The target is a bacterial DUF5615 domain-containing protein.

Target sequence: MKLLFDQNLSFRLVKALQVEYPDSQHVRDVGLGEASDEAVWRYAAEHGYTVVTKDADFHQRSFLFGAPPKVVWLRCGNASTQVIETLLHRHYKDLLQFSANEEGSFLVIE

Starting nanobody, numbered sequentially along the chain: QVQLVESGGGLVQAGGSLRLSCAASGFTLPVWRMEWYRQAPGKEREGLASIDADGHGTRYADSVKGRFTISRDNAKNTVYLQMNSLKPEDTAVYYCNVLLELSEYARLLYWGQGTQVTVSA

This is the structural model for those sequences.
């Protein structure tokens, strides 16, 4: 699966996670670094990305519109990029199950 | 597939009561938590109450504490919101959700379609 990291997450996650999450991108690197959440949402749906965010606003969009795209919400507060990297490594199997789940559109990781 | 159906909304006078229901079905994963939210026109969605899988761990927003009570029928996967002492400010669409346990720290979230509650002065 390929991830699209929101602007509130470090663009360095792309390289740090490239073994488990190849072809992942950051919104900055696809020209969406200052784009609205709606534009990010549509880009992710169109290009087959799972959105990874700390932003509650994607929660509301997932509620209103469903998948695609699937959304992963990290409820980790002001965690460092290294902590977020560790979370995504640790939960790799959960994200795989989520990706394969036809019914699920929104995953909460705490 | 996964479906949540809210019911029990309607028009009520200030000071009155309503009981909302939310029936959850179409899943095999264990329920972790069920919650009630509301959204008034032009406002962000507000969390109101949550109840843990065993029916005992309850939490309430300060805006509804003492007036609203969440409860659950474990046998039916149904959650209820008893709303007392209703005020015009409680006018909103009320939504339930369910968090299904994927693993110890990962949950899948599903929402209902909502039920309208209108409280007249």
């Amino acid at each position: 699966m390929k991830l699209l990291f929101d602007q509130n997450l470090s663009f360095r996650l792309v390289k740090a996670l490239q073994v488990e999450y190849p072809d992942s991108q950051h919104v900055r690197d696809v020209g969406l670094g200052e784009a609205s959440d709606e534009a990010v949402w549509r880009y992710a749906a169109e290009h087959g990305y799972t959105v990874v965010t700390k932003d509650a606003d994607f929660h509301q969009r997932s509620f209103l519109f469903g998948a695609p795209p699937k959304v992963v919400w990290l409820r980790c507060g002001n965690a460092s990029t290294q902590v977020i990297e560790t979370l995504l490594h640790r939960h790799y199997k959960d994200l795989l199950q989520f990706s394969a789940n036809e019914e699920g559109s929104f995953l909460v990781i705490e | 597939q996964v479906q949540l159906v809210e019911s029990g909304g309607g028009l009520v006078q200030a000071g009155g009561s309503l009981r909302l229901s939310c029936a959850a079905s179409g899943f095999t994963l264990p329920v972790w938590r069920m919650e009630w939210y509301r959204q008034a026109p032009g406002k962000e969605r507000e969390g109101l109450a949550s109840i843990d899988a065993d029916g005992h761990g309850t939490r309430y927003a300060d805006s509804v504490k003492g007036r609203f009570t969440i409860s659950r029928d474990n046998a039916k996967n149904t959650v209820y919101l008893q709303m007392n002492s209703l005020k015009p400010e409680d006018t909103a669409v009320y939504y339930c959700n369910v968090l299904l346990e994927l693993s110890e720290y990962a949950r899948l979230l599903y929402w209902g379609q909502g039920t309208q509650v209108t409280v007249s002065a």

Every structure and outcome here is computed, and no binding was measured.

Q: In the binder's CDR3, Leu108 rests against target Phe98 and Leu107, while Tyr110 touches target Glu103 and hydrogen-bonds to the backbone of Gly104. What happens with aspartate in place of Leu108 and tryptophan in place of Tyr110?

A: Predicted binding is reduced, and the mutant cannot be placed reliably on the target. Burying a charge against hydrophobic side chains is probably costly, though the larger ring may also contribute.

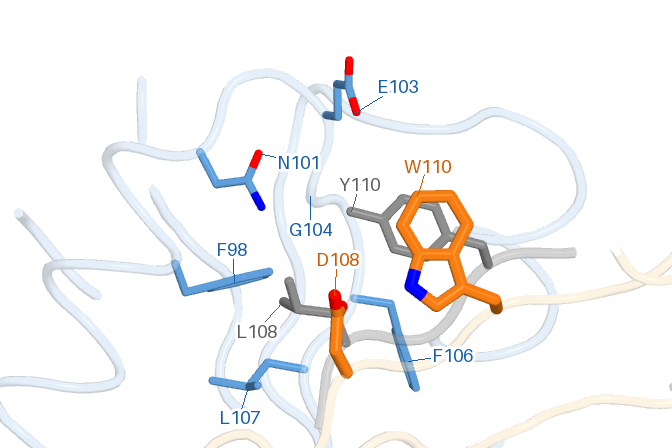
Asp108 and Trp110 near target Phe98, Leu107, Glu103 and Gly104, with old side chains gray, new ones orange and target residues blue. The close-ups each come from a single predicted structure, whose polar contacts are dashed; the description keeps to bonds found in a majority of the models.

Q: Binder Gly26, in CDR1, has no lasting contact with the target. What does serine in its place do?

A: Predicted binding is essentially unchanged. Serine makes no lasting contact either, so the parent stays.

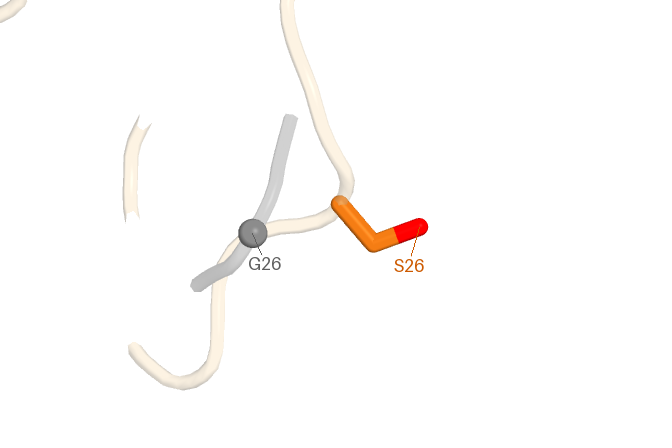
Serine in place of Gly26, with no target residue close enough to draw.

Q: In CDR3, Ala106 sits against Asp94 of a target helix. How about tyrosine in place of Ala106, with proline in place of Leu108, the neighbor of target Phe98?

A: The pair is predicted to impair binding, and no dependable docked structure emerges. Tyrosine may crowd the helix, or proline may distort the binder backbone that pairs with a target strand.

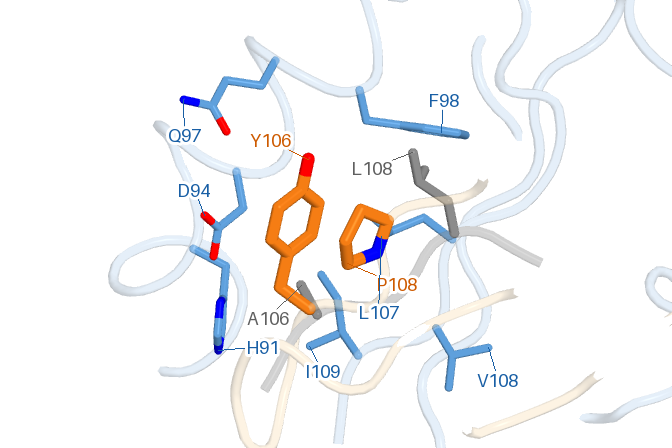
Tyr106 and Pro108 near target His91, Asp94, Phe98 and Leu107.

Q: Binder Leu29, in CDR1, has no steady partner, and Tyr105, in CDR3, forms a backbone hydrogen bond with target Glu110. What follows from arginine in place of Leu29 and glycine in place of Tyr105?

A: Predicted affinity rises sharply, and this mutant becomes the parent. Arg29 forms a salt bridge with target Glu103, Gly105 keeps the backbone bond, and binder Leu99 now touches target Val108. The charge pair and a less crowded loop could both help, and their effects cannot be separated here.

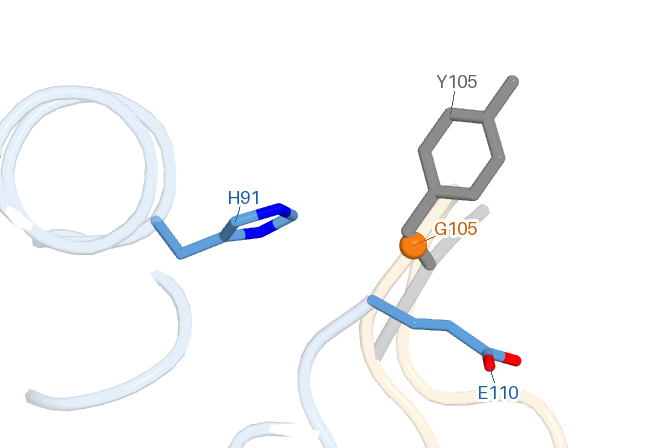
Glycine in place of Tyr105, beside target His91 and Glu110.

Q: Next to Arg29 in the binder, Pro30 makes no regular contact with the target. What about serine in its place?

A: There is little difference in predicted binding, and the parent is kept. Serine also finds no partner, and proline's rigidity seems unnecessary.

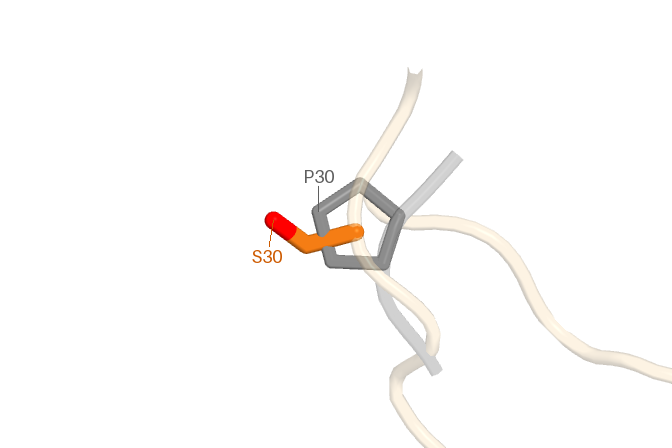
Serine in place of Pro30, with no target residue in range.

Q: Leu99 of CDR3 leans on target Val108. What does tryptophan in its place do?

A: Predicted affinity stays about level, so leucine remains. Tryptophan touches the same valine, while binder Leu109 loses its contact there. The extra bulk appears to rearrange packing without a net gain.

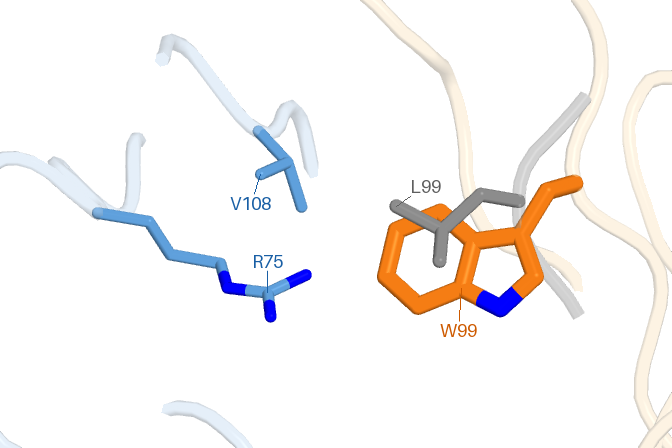
Tryptophan in place of Leu99, near target Arg75 and Val108.

Q: Binder Arg29 pairs with target Glu103. Arg107, in CDR3, makes a salt bridge with target Glu110 and a backbone bond with Val108. What comes of tyrosine in place of Arg29 and lysine in place of Arg107?

A: Predicted binding is reduced. Tyr29 only grazes target Gln97, and Lys107 keeps just the backbone bond. Both salt bridges are gone, but the pair does not reveal whether each one matters.

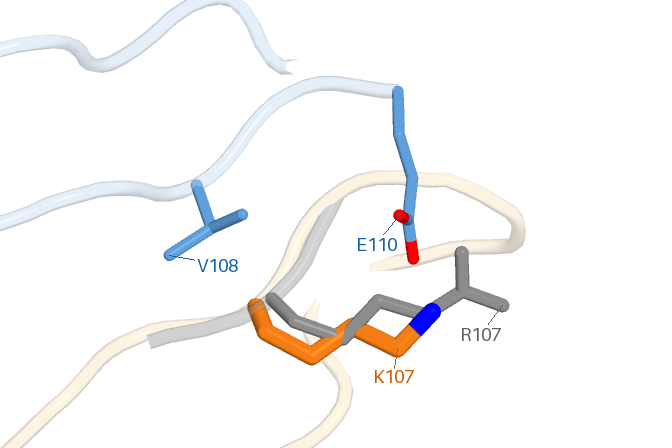
Lysine in place of Arg107, beside target Val108 and Glu110.

Q: Leu102 of CDR3 lies against Asp94 and Gln97 on a target helix. What if glycine takes its place?

A: Predicted affinity falls steeply, and the binder's position on the target becomes uncertain. Glycine removes the whole side chain, which probably anchors the loop to the helix.

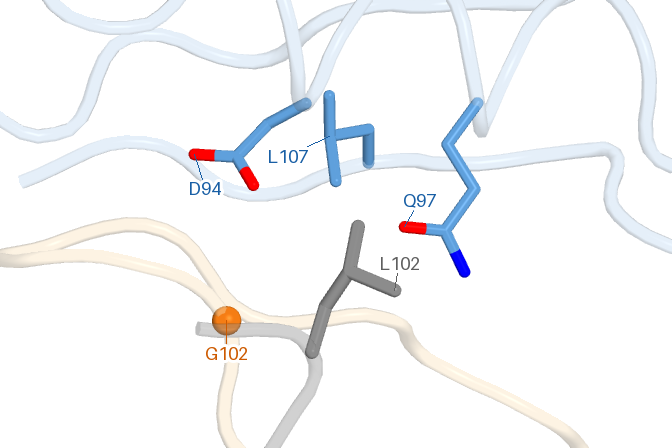
Glycine in place of Leu102, near target Asp94, Gln97 and Leu107.

Q: Binder Ala53, in CDR2, has no consistent target contact. How does glycine fare in its place?

A: Predicted binding is about the same, and the parent stands. The lost methyl group apparently contributes little.

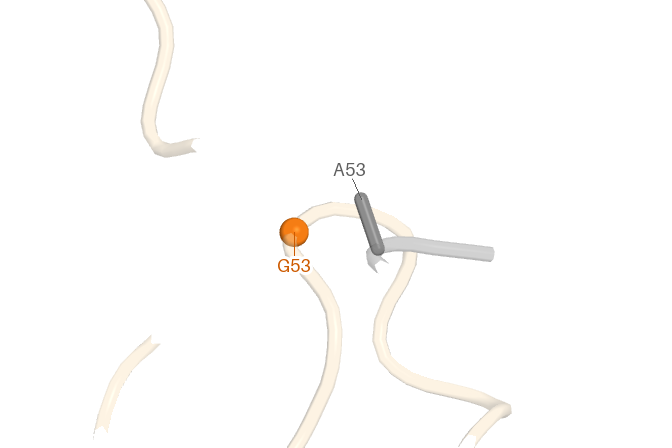
Glycine in place of Ala53, with no target residue nearby.

Q: Back at binder Leu102, which touches target Asp94 and Gln97, what does serine in its place do?

A: It is predicted to impair binding severely. Serine holds no stable contact, although both target residues are polar. Together with glycine, this suggests that the site needs leucine's reach and nonpolar surface.

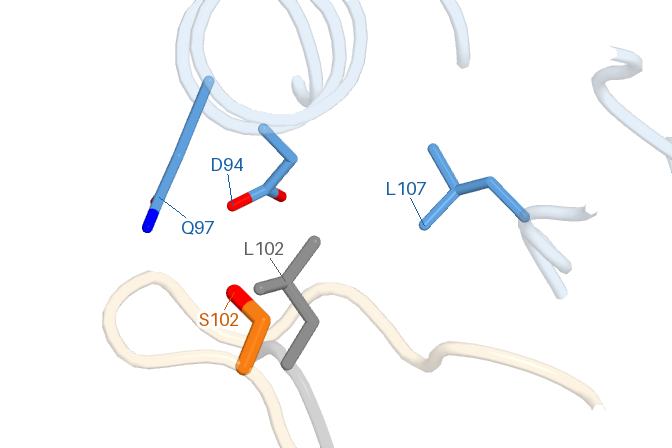
Serine in place of Leu102, near target Asp94, Gln97 and Leu107.

Q: And glutamine in place of binder Leu99, which rests on target Val108?

A: Predicted binding hardly moves, so the parent is retained. Glutamine gives up the valine contact. With leucine, tryptophan and glutamine performing alike, that contact looks dispensable.

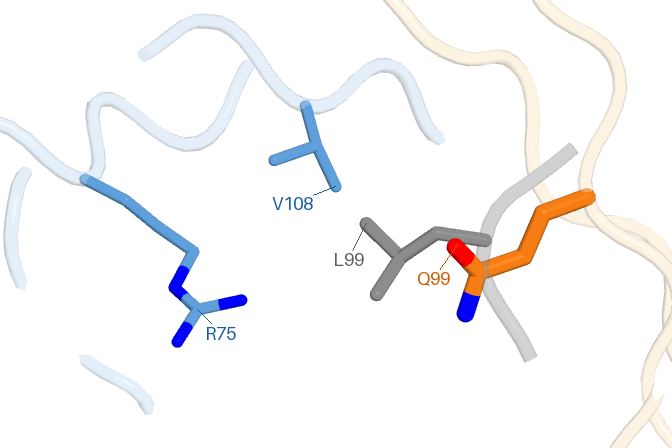
Glutamine in place of Leu99, near target Arg75 and Val108.

Q: Leu109 of CDR3 nestles among Trp73, Phe106 and Val108 on the target's strands, and bonds to the backbone of Phe106. What about phenylalanine in its place?

A: Predicted affinity falls. The ring keeps both interactions with Phe106 but loses Trp73 and Val108. A branched side chain probably fits this hydrophobic patch better than a flat, rigid one.

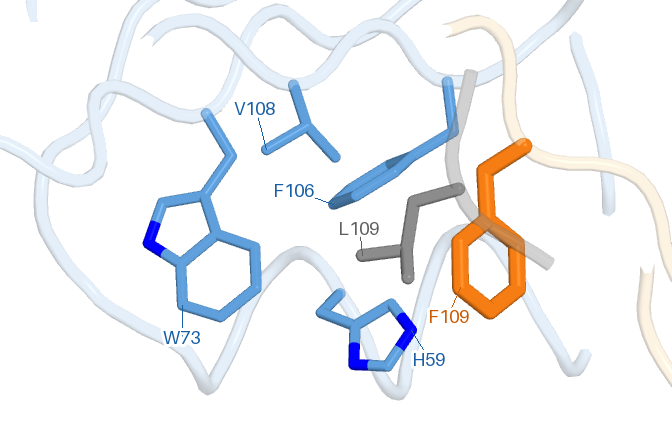
Phenylalanine in place of Leu109, among target His59, Trp73, Phe106 and Val108.

Q: Binder Asp52, in CDR2, has no steady partner on the target. What does serine in its place bring?

A: Predicted binding is improved, and this mutant is the new parent. Serine makes no direct contact either. Elsewhere, binder Arg45 gains a hydrogen bond involving backbone with target Asp57, and binder Arg33 no longer sits near the like charge of target Arg75. Any benefit seems indirect, and these shifts do not clearly explain it.

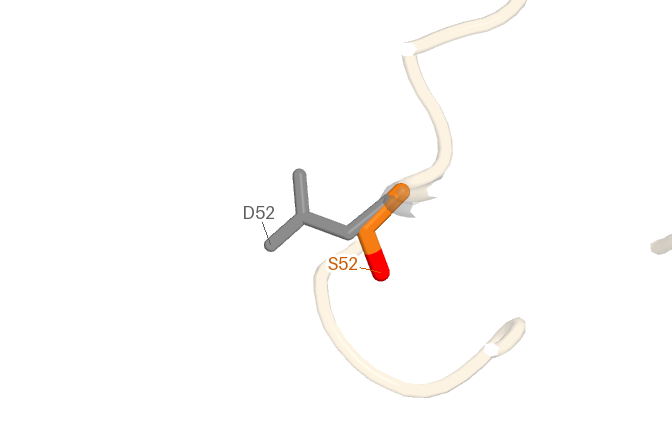
Serine in place of Asp52, with no target residue close enough to show.

Q: Binder Ala106 touches target Asp94, and Arg107 engages target Val108 and Glu110. What happens with histidine in place of Ala106 and phenylalanine in place of Arg107?

A: Predicted binding is greatly reduced, with no reliable placement of the binder. Two rings may overcrowd this stretch. Both mutants that enlarge Ala106 fare poorly, but each carries a second change.

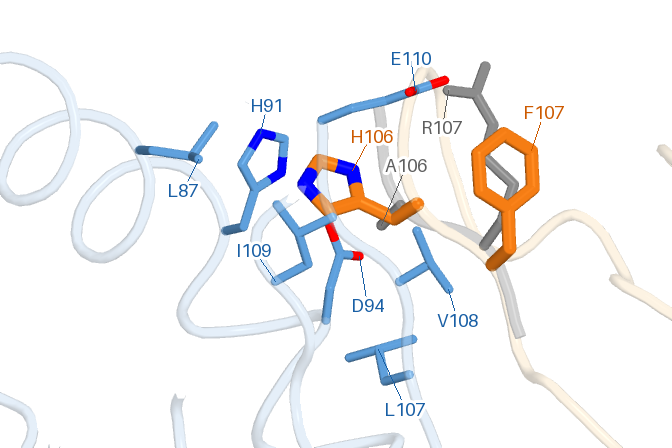
His106 and Phe107 near target His91, Asp94, Val108 and Glu110.

Q: What about glycine alone in place of binder Arg107, with its backbone bond to target Val108 and salt bridge to Glu110?

A: The change is predicted to improve binding and is carried forward. The backbone bond survives, while the salt bridge and binder Arg45's bond to target Asp57 disappear. That salt bridge is evidently expendable, and shedding a long side chain may let the strands pair more comfortably. In hindsight, the tyrosine and lysine mutant may have suffered mainly from losing Arg29.

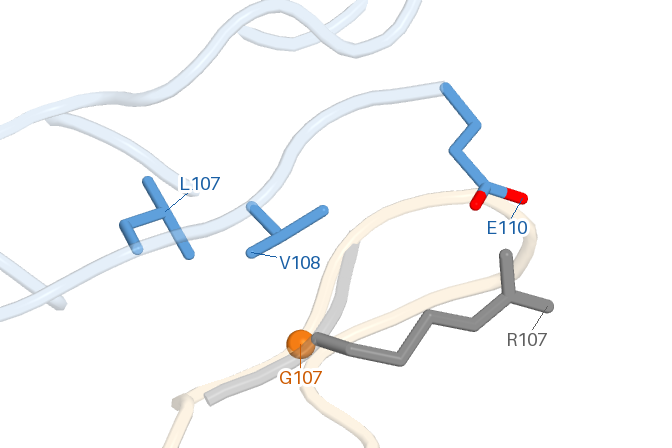
Glycine in place of Arg107, beside target Leu107, Val108 and Glu110.

Q: Binder Gly105 meets target Glu110 backbone to backbone. What does isoleucine in its place do?

A: Predicted affinity falls a long way. Isoleucine keeps the bond and adds contact with target His91, but binder Ala106 comes away from target Asp94. Bulk here probably displaces the loop, which also fits the earlier gain when Tyr105 was replaced.

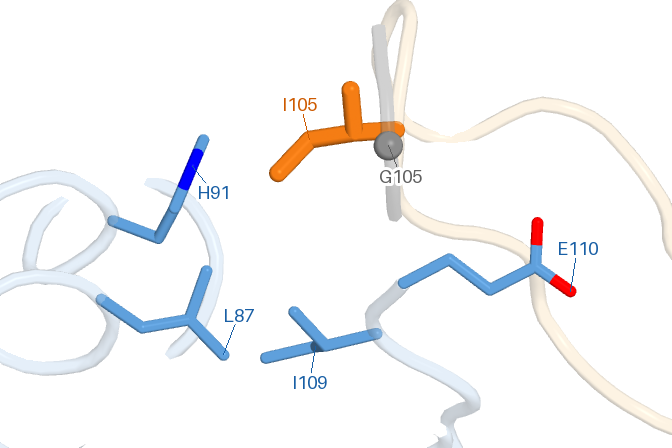
Isoleucine in place of Gly105, near target Leu87, His91, Ile109 and Glu110.

The best design overall carries Arg29, Ser52, Gly105 and Gly107. Its interface is modelled with confidence, and its predicted binding is far better than that of the starting nanobody.

Final sequence: QVQLVESGGGLVQAGGSLRLSCAASGFTRPVWRMEWYRQAPGKEREGLASISADGHGTRYADSVKGRFTISRDNAKNTVYLQMNSLKPEDTAVYYCNVLLELSEGAGLLYWGQGTQVTVSA

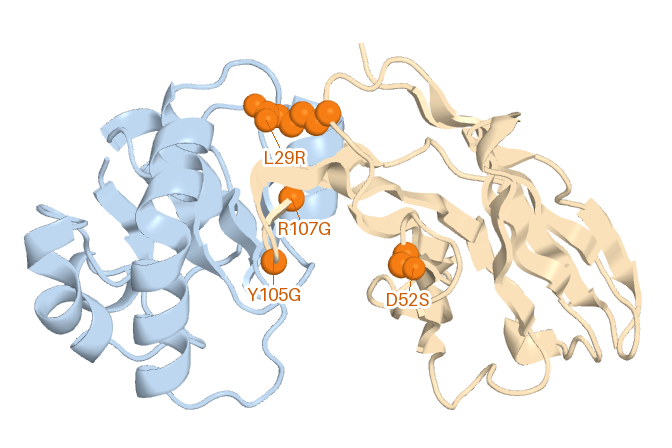
The final complex, with the target pale blue, the binder pale orange and the changed side chains as orange spheres.

Against this target, the predictions favor a CDR3 that pairs with the target's backbone, with binder positions 105, 107 and 109 bonding to Glu110, Val108 and Phe106. Glycine suits 105 and 107, and alanine seems the safer choice at 106.

Leucines supply the packing: binder Leu102 against target Asp94 and Leu107, Leu108 against Phe98, and Leu109 against Trp73, Phe106 and Val108. Binder Ser103 hydrogen-bonds to target Asp94, and framework Trp111 covers target His59 and Phe63, though neither was varied. Arginine at 29, facing target Glu103, appears useful, and serine is preferred to aspartate at 52. Binder positions 26, 30, 53 and 99 tolerate the changes tried.

The predictions argue against shrinking Leu102, placing phenylalanine at 109 or putting bulk at 105. Less certainly, since they came in pairs, they also disfavor rings at 106 and 107, and aspartate or proline at 108.